Reshaping a nanobody against a fungal carrier domain

The target is the carrier domain of nonribosomal peptide synthetase 4 from Gibberella zeae: TDTTFVGQLLRKIWASVLRIPDESKLSGRSFISLGGDSIMAMQVMSRCRDHSIQLTMRDIMSGKSISDLVTLIEKEG

The starting binder is a nanobody (VHH): QVQLVETGGGSVQAGDSLTLSCAASERLSNIAAEGWYRQVPGKEREPVAALDYLLGRTNYADSVEGRFTISRDNAKNTMYLRMSSLKPEDTAVYYCAADVDDDDGWVFDYWGQGTQVTVSS

Folding the sequences together gives this model.
């Protein structure tokens, strides 16, 4: 999967799940710092799975930004 | 291969209680997490409740907190979702999911086929 596609997808998923319609507010922030919890993370995991992207609960709750997660997916991938 | 099977679904009236069961075809020895999702036709699946054994937490969606209880009976190799004070908006297909022993995190690798819960007003 294209890394540009993954980053765009994660931004859309996080914005929807966190109910933050302005995607620019996600930049550099972690899921937790934006108010995410483990139930919300489960929704992220489910939507990512629908696009063949696997992120673990630890990945999402670990303090990583979307940019960090894209890098992680590319290195693991 | 591990298969998960949900039972206990059905049609009930608003205000009733119902307990869903999720049994695995094989004993799961190192469960990292278990959970329930639900899906209303035409909408995406959404999480309902989770037991996170790696972090030692139980979490519920806001819409069900205080009404639903997730639990596990290890002797029966079965997870449960006890649903009380059911509302018509709880009508959905309910799926159980699980993950076993993942060193640093978890992601649900095992899913059931779903059981219908219908709540009439």
């Amino acid at each position: 999967t294209d890394t540009t596609f993954v980053g765009q997808l994660l931004r859309k998923i996080w914005a929807s799940v966190l109910r933050i319609p302005d995607e620019s507010k996600l930049s550099g922030r972690s899921f937790i710092s934006l108010g995410g919890d483990s139930i919300m993370a489960m929704q992220v995991m489910s939507r990512c799975r629908d696009h063949s992207i696997q992120l673990t609960m630890r990945d999402i709750m670990s303090g990583k930004s979307i940019s960090d997660l894209v890098t992680l997916i590319e290195k693991e991938g | 291969q591990v298969q998960l099977v949900e039972t206990g679904g059905g049609s009930v009236q608003a205000g009733d209680s119902l307990t869903l069961s999720c049994a695995a075809s094989e004993r799961l020895s190192n469960i990292a997490a278990e959970g329930w999702y639900r899906q209303v036709p035409g909408k995406e699946r959404e999480p309902v409740a989770a037991l996170d054994y790696l972090l030692g937490r139980t979490n519920y969606a806001d819409s069900v907190e205080g009404r639903f209880t997730i639990s596990r009976d290890n002797a029966k190799n079965t997870m449960y979702l006890r649903m009380s004070s059911l509302k018509p908006e709880d009508t959905a297909v309910y799926y159980c999911a699980a993950d076993v022993d993942d060193d640093d995190g978890w992601v649900f690798d095992y899913w059931g086929q779903g059981t219908q819960v219908t709540v009439s007003s």

Every structure and outcome here is a computational prediction, with no experiment behind it. Residues are numbered sequentially along each chain, not by an antibody scheme.

The starting design sits on a mostly helical surface. In its framework, Tyr37 packs against target Met42 and hydrogen-bonds to that residue's backbone, Pro47 covers target Ile39, Met42 and Gln43, and Glu44 forms a salt bridge with target Arg47. CDR2 meets target Ser38, Ile39 and Met42, while CDR3 reaches target Met45, Arg49, Met57 and Arg58. Each trial alters the working design, the best so far, and all substitutions are in the binder.

Trial 1. Problem: Does N59F/F108L/D109E make a better binder? In CDR2, Asn59 hydrogen-bonds to target Ser38 and packs on Ile39. In CDR3, Phe108 rests on target Met42 and Asp109 pairs with target Arg49. Solution: No, it is predicted to be far worse, with no reliable binding pose. Three contact residues change together, so none can be singled out.

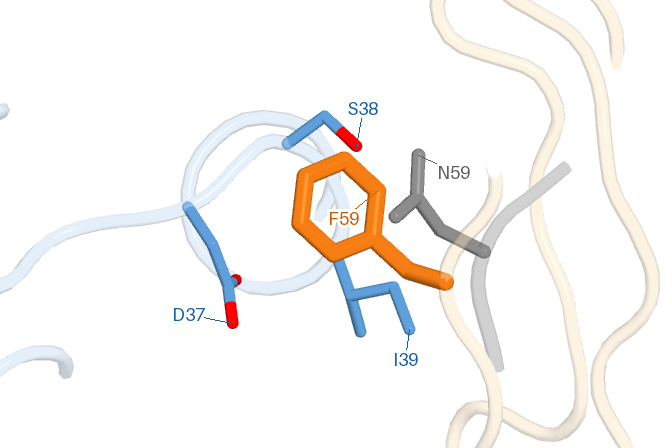
N59F near target Asp37, Ser38 and Ile39, with the old side chain gray, the new one orange and target residues blue. Here and below, any dashes link polar atoms that lie close in one sampled model; the discussion ignores those that don't recur across predictions.

Trial 2. Problem: What is the effect of N59S/D104K/W106P on binding? Asn59 meets target Ser38 and Ile39. In CDR3, Asp104 contacts target Arg58, and Trp106 packs on target Met45 and Met57, sharing a backbone hydrogen bond with the latter. Solution: Neutral, by prediction, so the starting design stays. Ser59 keeps only the Ile39 contact, Lys104 and Pro106 make no lasting contact, and binder Tyr37 gains target Ser46. The lost interactions may be dispensable or offset by other changes.

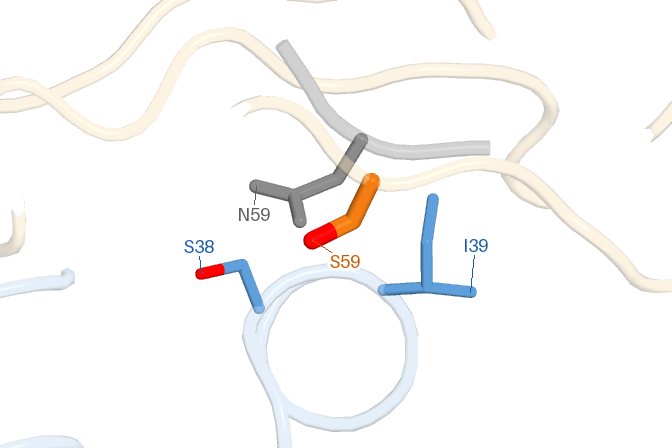
N59S beside target Ser38 and Ile39.

Trial 3. Problem: Does the I31V/A33V/L55F variant hold the target as well as before? Ile31 and Ala33 in CDR1 and Leu55 in CDR2 have no steady contact with it. Solution: Yes, the predicted hold is even better, and this becomes the working design. Val33 reaches target Met57, Phe55 reaches target Met61, and binder Tyr37 picks up target Ser46, while Val31 makes no contact. Larger nonpolar groups plausibly suit the methionines, though this trial cannot divide the credit.

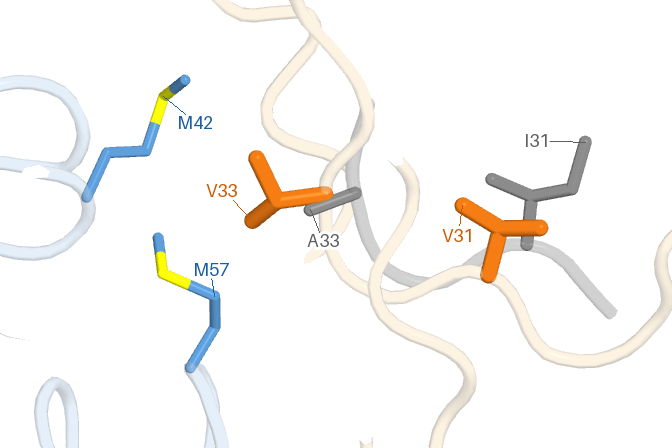
A33V and I31V with target Met42 and Met57, the old binder laid onto the new pose.

Trial 4. Problem: Does G35S/D99E/W106L give better affinity than the working design? Gly35 in CDR1 grazes target Met42. Asp99 in CDR3 packs on target Met45, Thr56 and Met57 and hydrogen-bonds to the Met57 backbone, while Trp106 now has no stable contact. Solution: No, predicted affinity is far poorer, and no pose is convincing. Crowding at 35 or a displaced charge at 99 could be responsible, but neither is isolated.

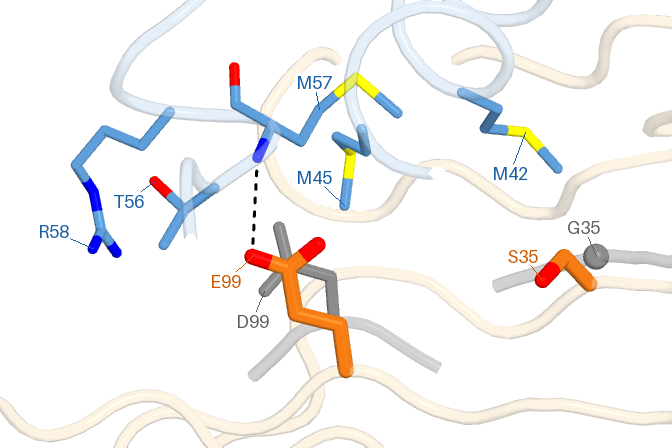
D99E and G35S with target Met42, Met45, Thr56, Met57 and Arg58.

Trial 5. Problem: If we introduce A50W, should the binder improve? Ala50 in CDR2 lightly brushes target Ser38, Ile39 and Met42. Solution: No, expect a steep decline, with the modelled pose becoming uncertain. A gap that accommodates a methyl group probably has no room for tryptophan's double ring.

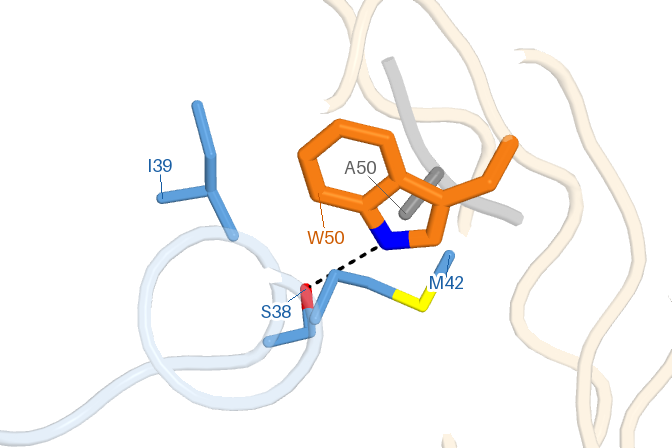
A50W beside target Ser38, Ile39 and Met42.

Trial 6. Problem: Does D101I make a better binder? Asp101 in CDR3 forms a salt bridge with target Arg58. Solution: No, the prediction is much worse, without a dependable pose. Isoleucine's side chain offers neither charge nor a hydrogen-bond acceptor, which likely leaves the arginine short of a partner.

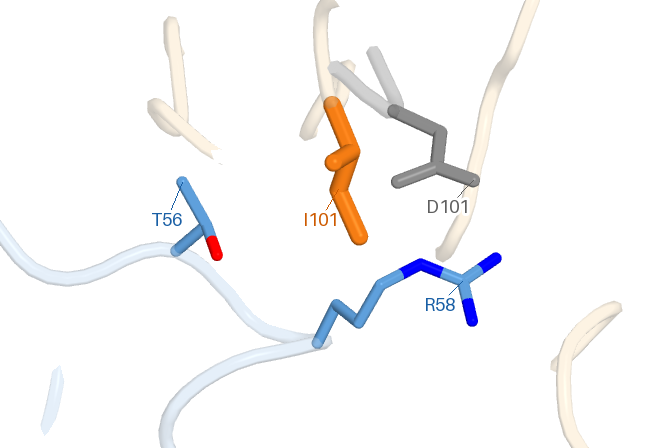
D101I with target Thr56 and Arg58, the variant laid onto the earlier design's pose.

Trial 7. Problem: How does N59Y/F108M affect binding? Asn59 hydrogen-bonds to target Ser38 and leans on Ile39, whereas Phe108 no longer touches the target consistently. Solution: The predicted effect is strongly negative, and the binder has no clear placement. An aromatic ring at 59 is shared with trial 1, but so is the removal of Phe108, so either could matter.

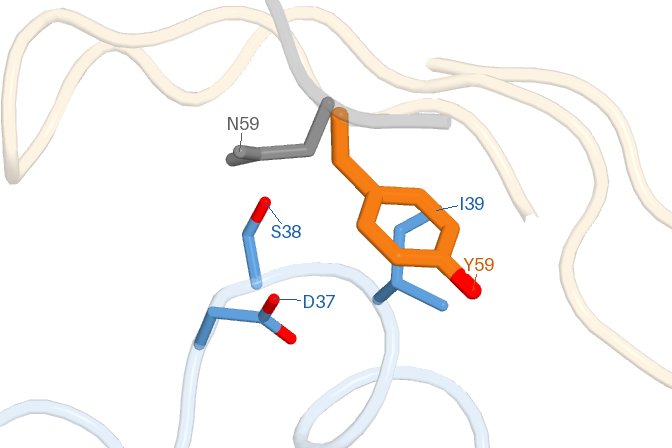
N59Y with target Asp37, Ser38 and Ile39, the variant laid onto the earlier design's pose.

Trial 8. Problem: With N59Y alone, does the binder hold on as well as before? Only the asparagine facing target Ser38 and Ile39 changes. Solution: No, it is predicted to hold far less well, again without a trustworthy pose. Tyrosine is enough to cause the drop. Since the variant with Ser59 lost the hydrogen bond without an overall penalty, bulk is the likelier culprit.

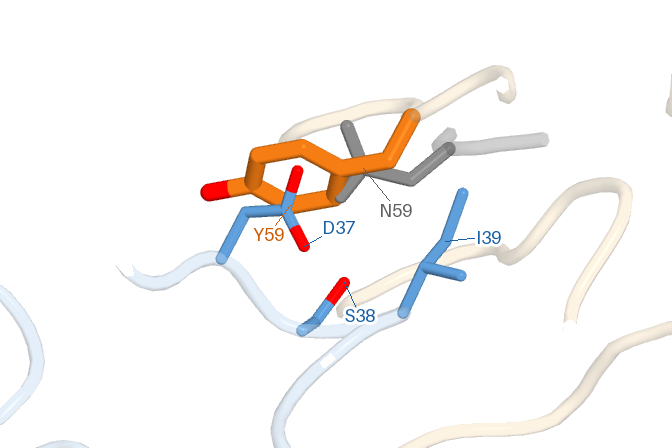
N59Y near target Asp37, Ser38 and Ile39.

Trial 9. Problem: Does D101Q improve affinity? It puts a neutral amide in place of the acid paired with target Arg58. Solution: No, computed affinity is about equal, and Asp101 stays. Gln101 hydrogen-bonds to Arg58 and packs against it, suggesting that a polar partner can stand in for a charged one. Elsewhere, binder Arg45 loses its salt bridge to target Asp50 and approaches the like charge of target Arg49, while binder Asp99 loses target Met45 and Thr56.

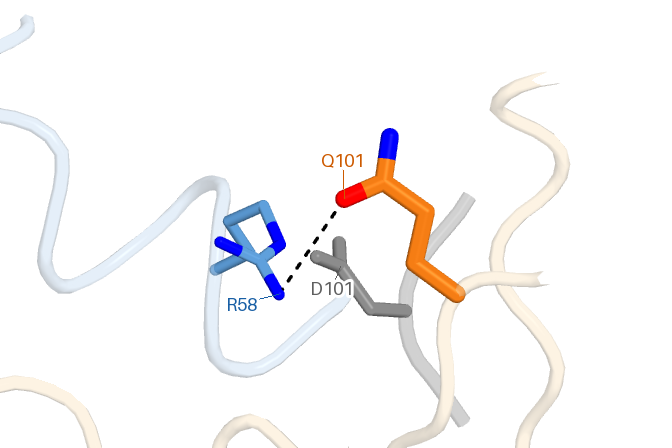
D101Q beside target Arg58.

Trial 10. Problem: Should we expect an improvement from D101L? Here leucine replaces the aspartate that pairs with target Arg58. Solution: No, expect a large decline, with no settled pose. Leucine is close to aspartate in shape but cannot accept hydrogen bonds through its side chain. Together with isoleucine and glutamine, it points to polarity as the requirement here.

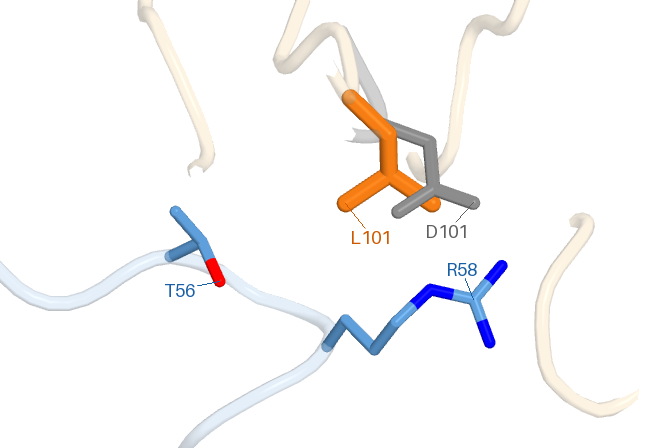
D101L with target Thr56 and Arg58, the variant laid onto the earlier design's pose.

Trial 11. Problem: Does G35I make a better binder? Gly35, which has no side chain, only skims target Met42. Solution: No, a far worse one is predicted, and its pose is unreliable. A branched side chain may collide with the methionine or with neighbouring binder residues. Light contact need not mean spare room.

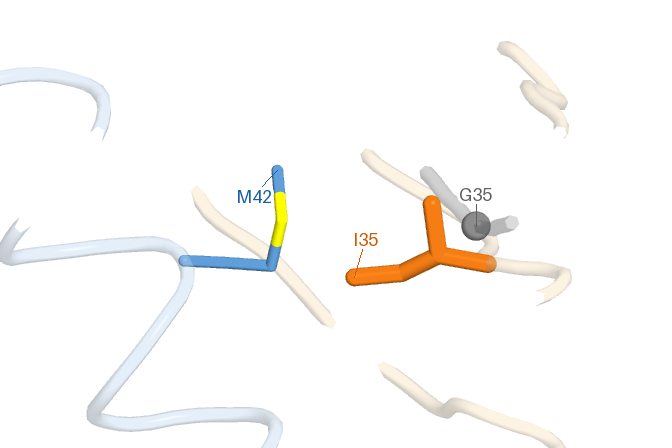
G35I beside target Met42.

Trial 12. Problem: What does V107S/Y110L do to binding? Neither of these CDR3 residues, Val107 and Tyr110, keeps a steady target contact in the working design. Solution: The predicted effect is positive, and both substitutions are carried forward. Ser107 packs against target Thr56, Leu110 stays out of contact, and binder Asp99 loses target Met45. A small polar residue may sit well beside threonine, but these contacts do not clearly explain the gain.

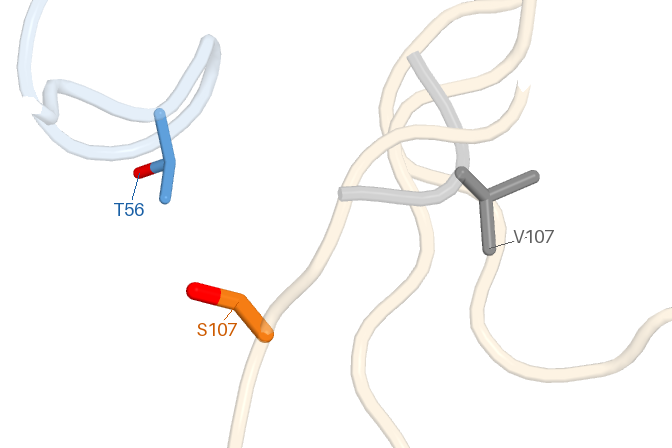
V107S with target Thr56, the old binder laid onto the new pose.

Trial 13. Problem: Does the G35N variant hold on as well as the working design? Gly35 still just grazes target Met42. Solution: No, its predicted grip is much weaker, with no well-defined pose. Polar asparagine fares like nonpolar isoleucine, which suggests that this position needs glycine's small size or backbone freedom.

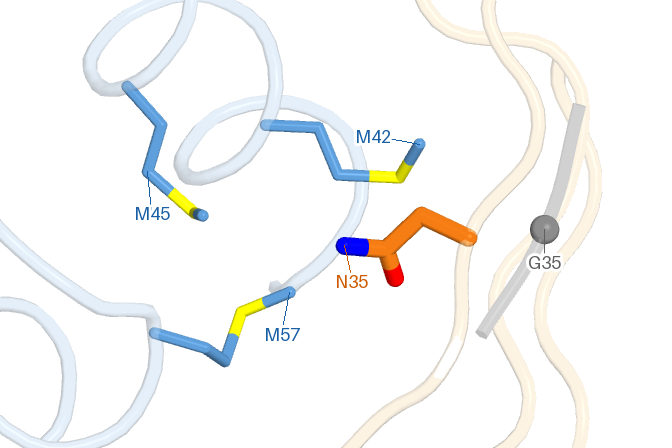
G35N with target Met42, Met45 and Met57.

Trial 14. Problem: Does A50Q give better affinity? Ala50 makes only glancing contact with target Ser38, Ile39 and Met42. Solution: No, predicted affinity is far poorer, and no credible pose emerges. Glutamine is slimmer and more flexible than tryptophan, yet it too seems more than this space can take.

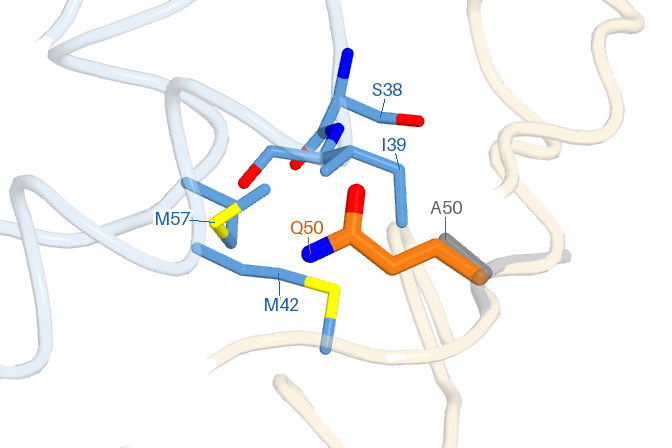
A50Q with target Ser38, Ile39, Met42 and Met57, the variant laid onto the earlier design's pose.

Trial 15. Problem: If we introduce D52M, should the binder improve? Asp52 in CDR2 packs against target Ser38. Solution: No, expect a sharp decline, with the binder's placement left in doubt. A short polar side chain may suit the serine or help shape CDR2, though a single replacement cannot separate length from charge.

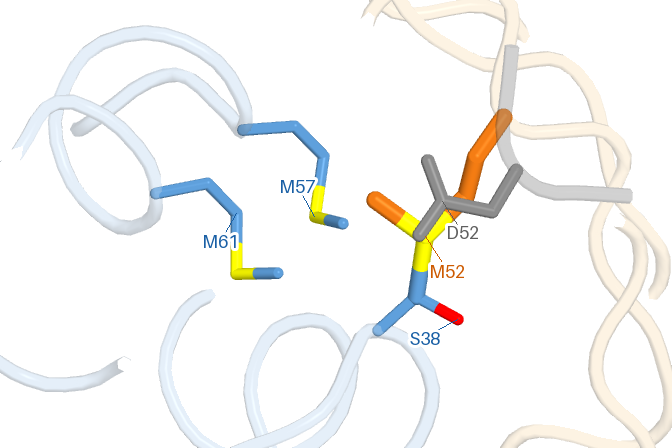
D52M with target Ser38, Met57 and Met61.

Trial 16. Problem: Does F55L/D99L make a better binder? Phe55 lies on target Ile32 and Met61. Asp99 packs on target Thr56 and Met57 and hydrogen-bonds to the Met57 backbone. Solution: No, it is predicted to be far worse, lacking any firm pose. Leu55 made no steady contact in the starting design, so reverting probably gives up packing, and Leu99 may fit its site poorly. Their shares are unknown.

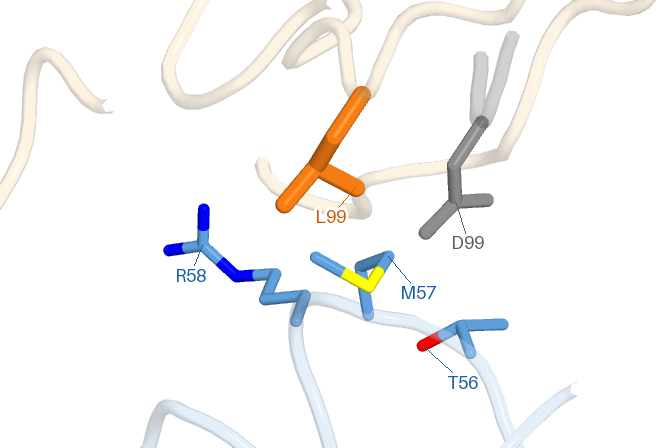
D99L with target Thr56, Met57 and Arg58.

Trial 17. Problem: What is the effect of N59F/S107V on binding? Asn59 engages target Ser38 and Ile39, and Ser107 rests on target Thr56. Solution: Strongly negative, by prediction, with no dependable pose. Earlier designs docked with Val107, whereas every variant with a ring at 59 has lost its pose. Phe59 is therefore the stronger suspect.

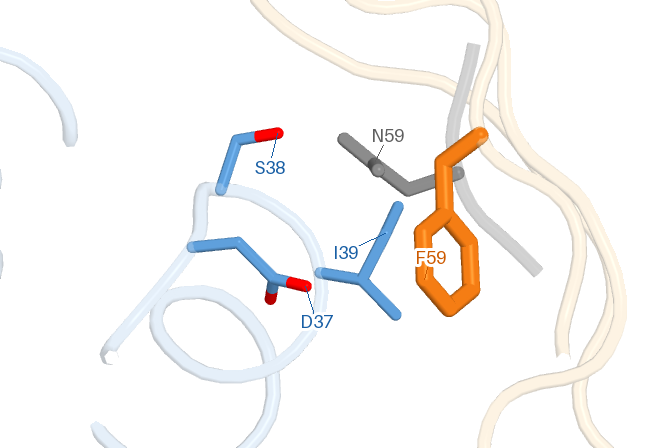
N59F near target Asp37, Ser38 and Ile39.

Trial 18. Problem: Does the V33A variant hold on as well as before? It restores the original alanine where Val33 packs on target Met57. Solution: No, it is predicted to hold less well, so valine stays. Ala33 makes no lasting contact, binder Leu54 loses target Met61, and binder Asp99 stops packing on target Met57. This isolates a contribution from Val33, whose extra methyl groups appear to steady neighbouring contacts too.

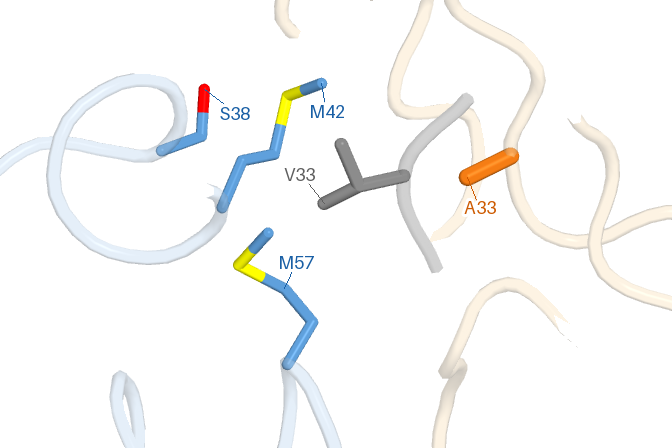
V33A with target Ser38, Met42 and Met57.

Trial 19. Problem: Does D99Y give better affinity than the working design? Asp99 lies against target Thr56 and Met57, with a hydrogen bond to the Met57 backbone. Solution: Yes, predicted affinity is far better, and the substitution is kept. Tyr99 gives up that bond and packs on target Met45 and Met57. Binder Ala32 gains target Met57, and binder Val33 adds target Ser38 and Met42. Methionines pack well against aromatic faces, so a ring probably suits this patch better than an acid. The variant containing Leu99 cautions that nonpolar character alone may not suffice.

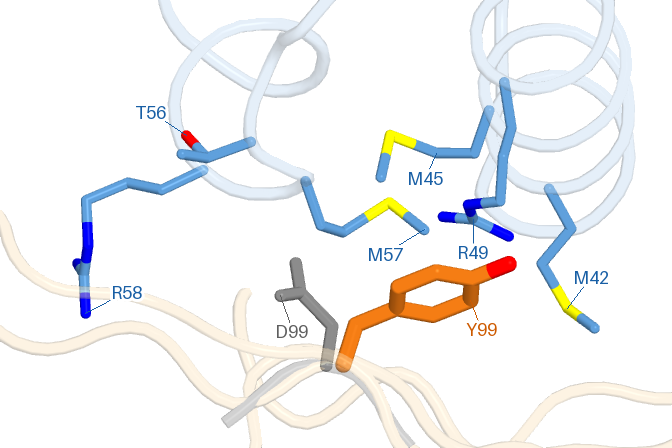
D99Y with target Met42, Met45, Arg49, Thr56, Met57 and Arg58.

The best design overall carries I31V/A33V/L55F/D99Y/V107S/Y110L. It is predicted to bind far better than the start, and its modelled interface is well defined.

Its sequence is: QVQLVETGGGSVQAGDSLTLSCAASERLSNVAVEGWYRQVPGKEREPVAALDYLFGRTNYADSVEGRFTISRDNAKNTMYLRMSSLKPEDTAVYYCAAYVDDDDGWSFDLWGQGTQVTVSS

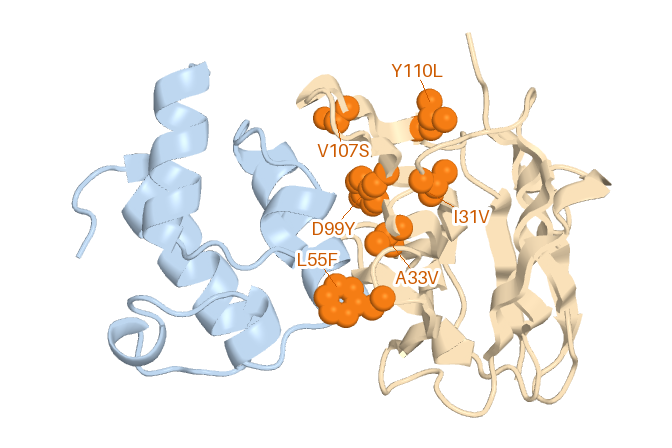
The whole final complex, with the target pale blue, the binder pale orange and side chains that differ from the start as orange spheres.

So what does this target want? The predictions favor close nonpolar packing over its Met42, Met45, Met57 and Met61. On the binder, that means an aromatic tyrosine at 99 and valine at 33, each supported by a single substitution. Leu54 and Phe55 cover target Met61, though Phe55 was only tested alongside other changes, as was Ser107, which meets target Thr56.

Around that patch, the models favor polar partners. Target Arg58 is served by aspartate or glutamine at binder position 101, with binder Asp103 adding a salt bridge in the final design. Binder Glu44, Arg45 and Asp109 pair with target Arg47, Asp50 and Arg49, respectively, while binder Tyr37 and Pro47 pack on target Met42. These last five persist in the final design but were never tested individually.

Near target Ser38, Ile39 and Met42, the predictions favor keeping the binder small: glycine at 35, alanine at 50, aspartate at 52, and asparagine or possibly serine at 59. They argue against larger side chains at 35 and 50, methionine at 52, aromatic rings at 59, and leucine or isoleucine at 101.